Mutating a minibinder against a phage virion morphogenesis protein

The target is a phage virion morphogenesis protein from Burkholderiales.

Target sequence: MAGTSISIDTRALDGLKTSLRLMATGVRDTRTLMPRLGEYLQRSTQERFRTQTDPDGGAWAALQPRTRERKRHNRDKILTQRGYLRKHIYYQVTAPGRVEVFSDRVYAATHQFGRGNIPARPFLGISRRDTEEIGAIVRDWAAEFGFN

Starting binder: NIVEELEEMFLKMLIALLTPPENPSPDKDSDADRYVKFDGKEYAVSPVYGNRWKIKEDSDGGRVRLILELNEEDVEKAIDIFLKIVDLLKEKL

Co-folded model of the target and the binder:
């Protein structure tokens, strides 16, 4: 079989090399990437309160008015806590490559994981849509180094 | 063209360094820091490849946080590998 010479665009290779080297000098300073991820994840987390869905897209357990359901007082307490929980979701960049999304409400863990007779209503997590948006954010960030 | 393919491979690898495998598995024994309990069952939050995100209850109890972390050393290794590939391709010219 006769050999074939493959022509490689030298200018494109030099461009990729430049982009890789530029990113190498900037990778230790992720100050521009982590806030973008945090801001998005904060909004995505808050949206789950509007849709009443977990990160997998499943509906949260309803507040059921069964005969064994808690008194009206318990339902009102849960709704009030849910309102405050939604309003108190924050993000914080805690290290150059680390961002945290959190609630400062002491009842957040009960909402997320459940407790006793209270079913879990998860709001923290990374959905399939979140993964896609993280990818888009990373590509926008990488474009700053010349990647397409 | 091969240069565009290399660039896309690199970007996909960067994204993979930030995003965990899609679903945690409830059945794996591992470090408790990598699992959350849900309705009496344990779920892995980030079971593979650096645990890029996890959900933790604060030591005070009641408060929770989602943590997303990019290991800068892994990014540097990826850059170094791709730089070597570029250099090898240029040598063929």

Every structure and binding outcome here comes from computation, and none from experiment.

With the starting binder as our baseline, is binding increased, decreased or unchanged by the mutation K56E?

Prediction: Unchanged. Neither lysine nor glutamate keeps a steady contact with the target from this spot on the binder's third strand, which probably explains why reversing the charge matters little.

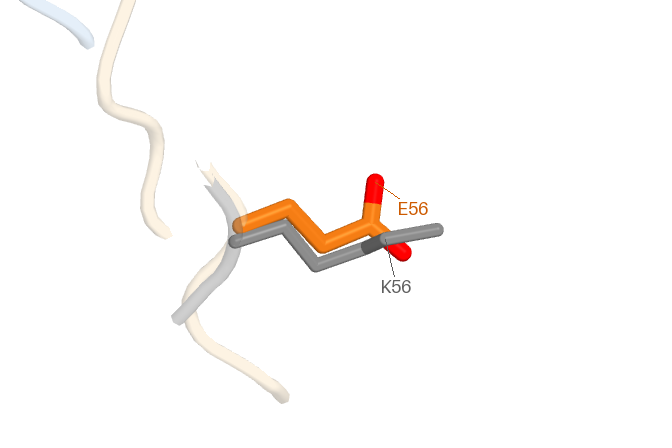
K56E, with the old side chain gray and the new one orange; target residues, blue in other close-ups, are too distant to draw. Each close-up shows one of several predicted models, with close polar atoms joined by dashes; some don't hold up in repeat predictions, and the text doesn't count them.

Does E76A raise, lower or preserve binding?

Prediction: It preserves it. E76, on the binder's second helix, forms a salt bridge with target R28, and alanine gives that up. The pair seems dispensable, perhaps because water competes for both charges.

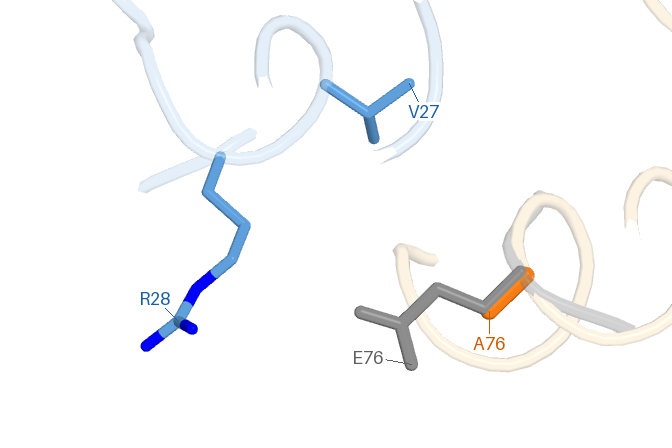
E76A beside target V27 and R28.

Suppose someone claims that E7Q binds better than the baseline. Do you agree?

Prediction: Disagree; it is about equal. On the binder's first helix, E7 touches target L16 and F147 and hydrogen-bonds to the backbone of N148. Glutamine retains only the F147 contact, suggesting that the others contribute little.

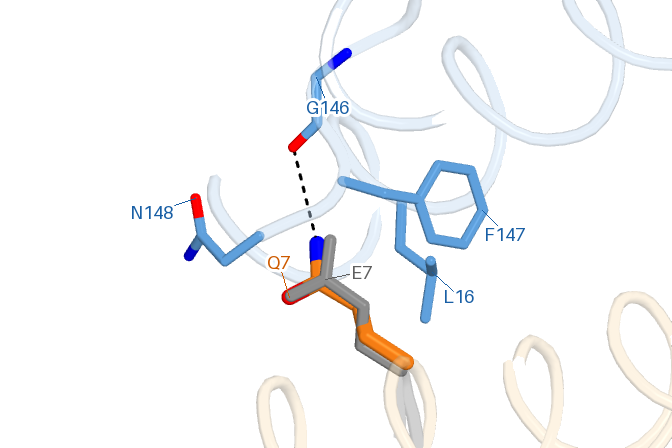
E7Q with target L16, F147 and N148.

Can you tell me whether E57N makes a weaker binder?

Prediction: Not weaker, just equivalent. On the binder's third strand, glutamate rests against target A109, which the shorter asparagine only grazes. Binder G62 also loses its backbone hydrogen bonds to target A108 and A109, so this edge appears tolerant.

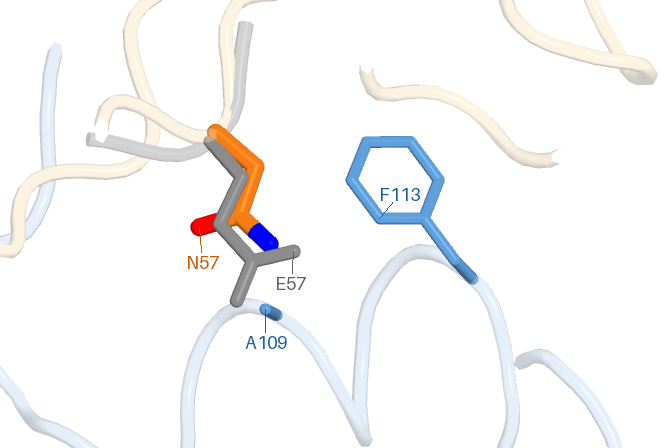
E57N near target A109 and F113.

Is binding lower or higher after L66Y?

Prediction: Neither; essentially the same. L66, on the binder's fourth strand, pairs its backbone with target V101 and lies against L124, G125 and I126. Tyrosine keeps all this and adds packing against target L41 and V101. Binder E57 and G62 lose contacts, however, which may offset the gain.

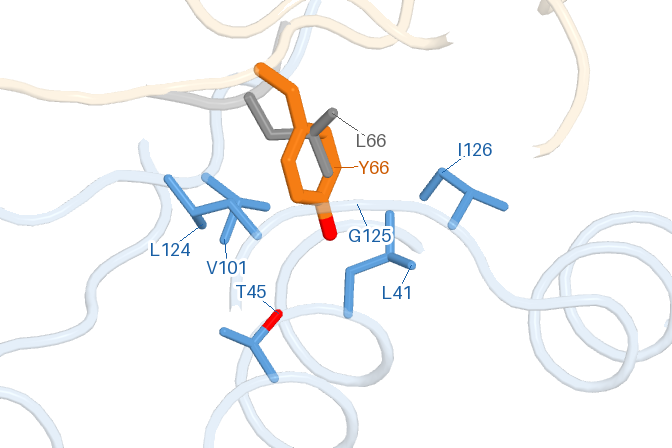
L66Y among target L41, V101, L124, G125 and I126.

Is the D39G variant worse at binding than the baseline?

Prediction: No, it is equivalent. The aspartate in this binder loop has no lasting target partner, and glycine merely brushes target D54 and D56. Removing a negative charge near those acidic residues brings no apparent benefit.

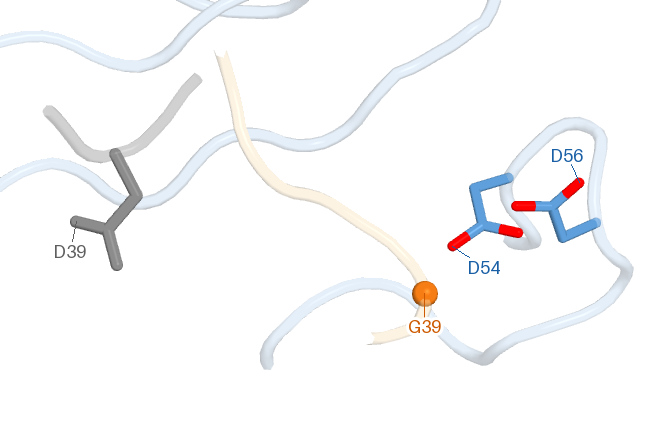
D39G near target D54 and D56, with the old binder overlaid on the new pose.

Taken together, do L11F, R65Y and F82V leave binding increased, decreased or unchanged?

Prediction: Unchanged. On the binder's first helix, F11 keeps leucine's contact with target F147 and also reaches R139 and A142. On its fourth strand, Y65 lies against target E100 and F102 but lacks arginine's salt bridge to E100. On its second helix, the smaller V82 still meets target L20. Gains and losses may cancel, or each may matter little.

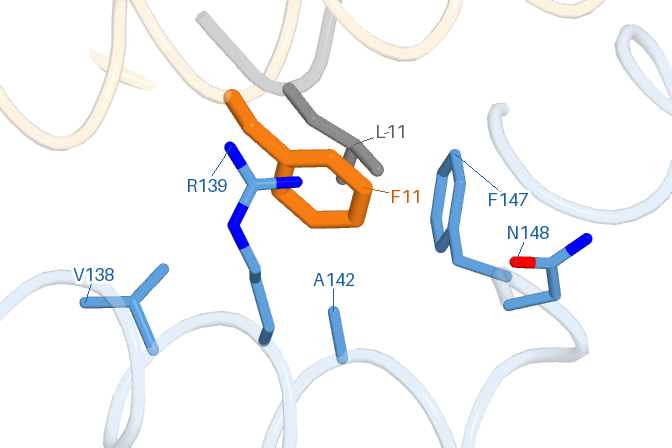
L11F with target R139, A142 and F147.

Does E76D raise, lower or preserve binding?

Prediction: It preserves it. Aspartate keeps the charge but has less reach, losing the salt bridge to target R28 and only skimming A24 and V27. As with alanine, the binder seems to manage without that bridge.

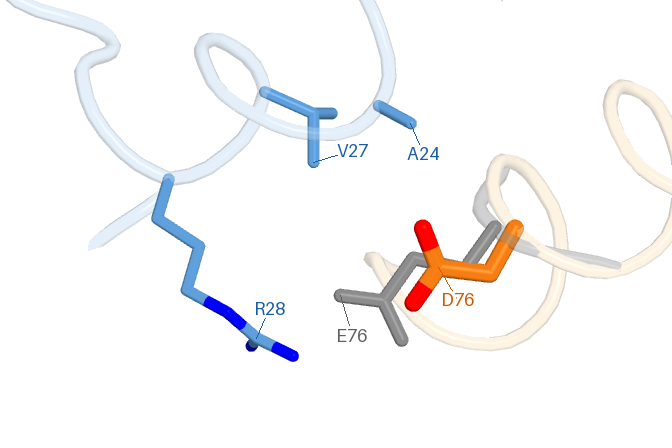
E76D beside target A24, V27 and R28.

The variant combining R65K, L68F and L89V binds better than the baseline: agree or disagree?

Prediction: Disagree; the two are about equal. Binder K65 retains the salt bridge to target E100. F68, on the same strand, touches target L37 and V99 as leucine does and keeps the backbone bond to V99. V89, on the binder's second helix, still meets target L13. Similar chemistry with the same partners plausibly explains the result, although the binder's first helix sheds some contacts.

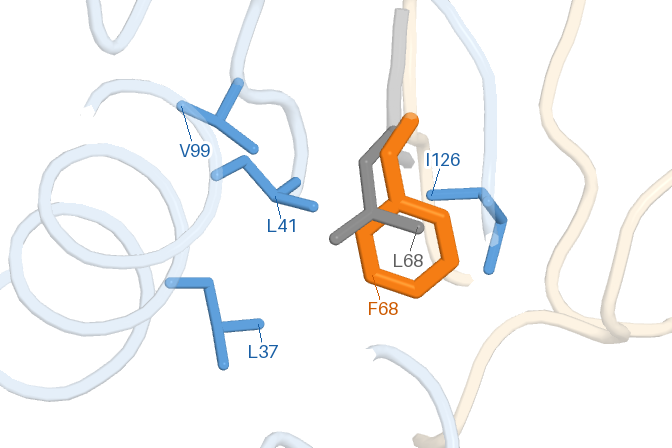
L68F among target L37, L41, V99 and I126.

Would you say that F38H weakens binding?

Prediction: No weaker, simply equivalent. F38, on the binder's first strand, hardly reaches target P122, and histidine has no consistent target contact. There seems to be little here to lose.

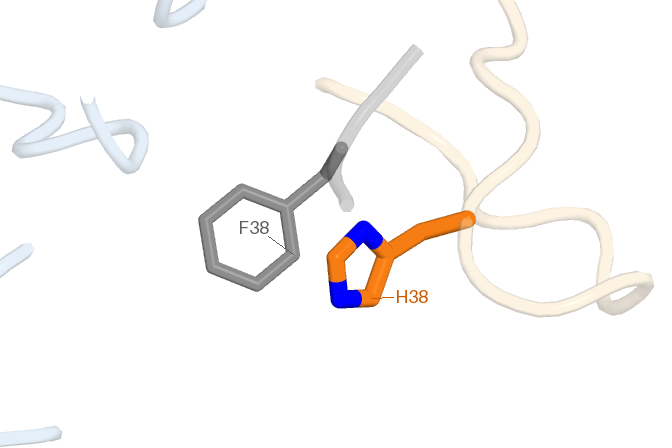
F38H, with the old binder overlaid on the new pose and no target residue near enough to draw.

Our baseline is still the starting binder. Is binding lower or higher after E72I?

Prediction: Higher. On the binder's second helix, E72 lies against target V27 and R28. Isoleucine keeps both and adds P96 and G97 in a target loop. A branched hydrocarbon probably suits this largely nonpolar patch better than a carboxylate, which is costly to shield from water. Binder P20 also gains a contact with target I126, but that appears in neutral variants too. E72I joins the baseline.

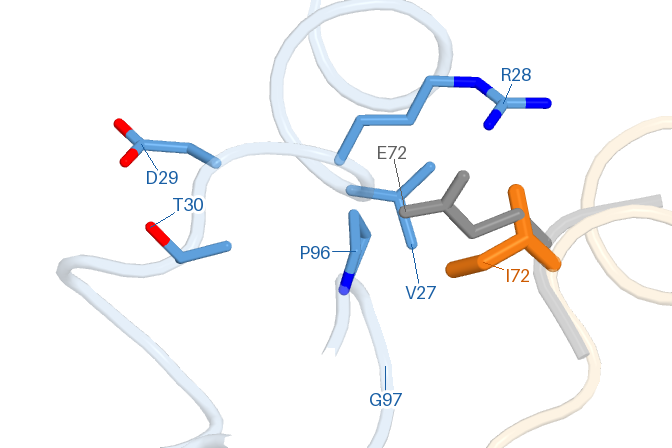
E72I with target V27, R28, P96 and G97.

Is the I55V variant worse at binding than this new baseline?

Prediction: No, it is equivalent. On the binder's third strand, isoleucine touches target F113 and L124, while valine touches Q112 and L124. Either branched nonpolar side chain seems adequate, and the baseline keeps I55.

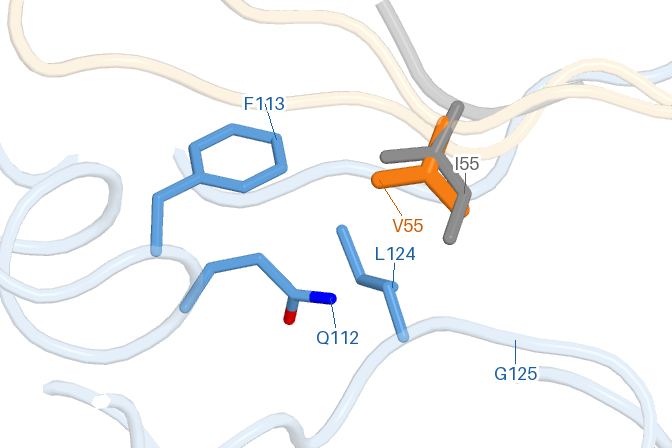
I55V beside target Q112, F113 and L124.

How would you classify binding after T19Q, L68Y and L70I together: increased, decreased or unchanged?

Prediction: Increased. In a binder loop, T19 touches target T131 and I134. The longer glutamine touches T131 and G135 and hydrogen-bonds to the T131 backbone, while neighboring binder P20 picks up target I134.

Binder Y68 keeps leucine's contacts with target L37 and V99 and extends to M34. Just past the fourth strand, binder I70 retains the contact with target M34 and the backbone bond to G97, and now also nestles against G97. The new hydrogen bond and fuller packing around target M34 may both help, despite losses that include the salt bridge from binder E8 to target R139. No variant isolates these mutations, so the credit goes to the set, and all three enter the baseline.

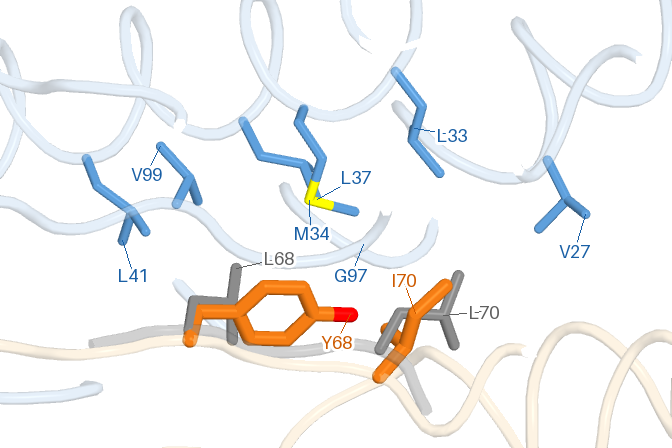
L68Y and L70I among target M34, L37, G97 and V99.

On this baseline, does E7Q raise, lower or preserve binding?

Prediction: It preserves it. Binder E7 touches target L16 and F147, and glutamine again keeps only F147. The charge seems unnecessary in either background, and the mutation is not carried forward.

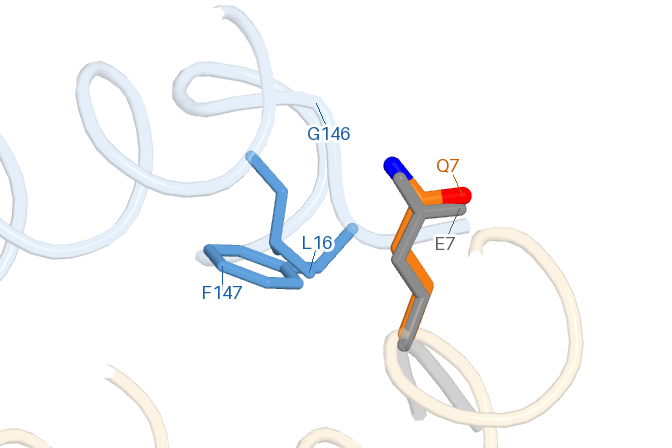
E7Q with target L16, G146 and F147.

Do you agree with the claim that R65L binds better than the baseline?

Prediction: Disagree; it is about equal. Leucine loses arginine's salt bridge to target E100 but lies against both E100 and F102. Alongside the variants containing tyrosine or lysine here, this suggests that binder position 65 needs no positive charge. The baseline keeps R65.

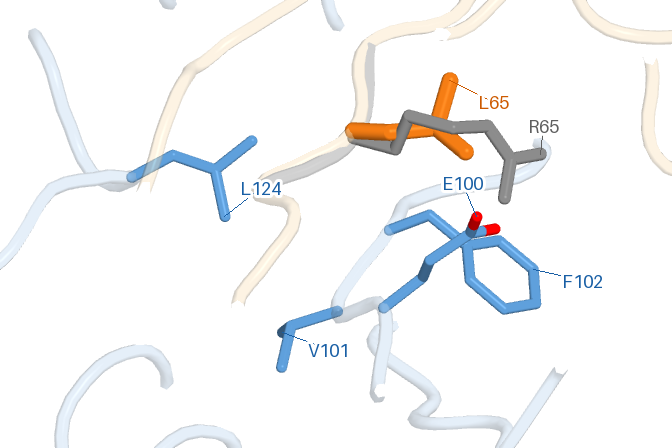
R65L beside target E100 and F102.

The best design overall carries T19Q, L68Y, L70I and E72I. It is predicted to bind better than the starting binder, and its interface is modelled with confidence.

Final binder: NIVEELEEMFLKMLIALLQPPENPSPDKDSDADRYVKFDGKEYAVSPVYGNRWKIKEDSDGGRVRLIYEINIEDVEKAIDIFLKIVDLLKEKL

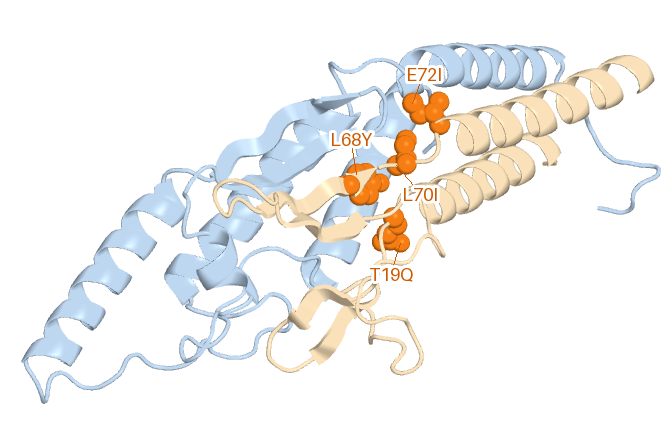
The final complex, with the target pale blue, the binder pale orange and the side chains that differ from the start as orange spheres.

What, then, does this target want? The predictions favor a binder that combines nonpolar helical faces with strand pairing. Binder V3, L6, F10, I79, L83 and V86 cover target L13, L16, L20 and M23, while binder L14, I15 and L18 meet target V138. The backbones of binder 64, 66, 68 and 70 pair with target S103, V101, V99 and G97, and their side chains supply hydrophobic packing. Most of these positions are never mutated here, so their importance is inferred from the models.

On that framework, the predictions favor nonpolar isoleucine at binder 72, along with the combination of a hydrogen-bonding glutamine at 19, an aromatic tyrosine at 68 and a branched isoleucine at 70. No variant is predicted to be worse than its baseline, so the cautions are modest. Avoid returning to glutamate at binder 72, expect little from altering charges at binder 7, 39, 56, 57, 65 or 76, and do not assume that a larger ring with more contacts will improve predicted binding.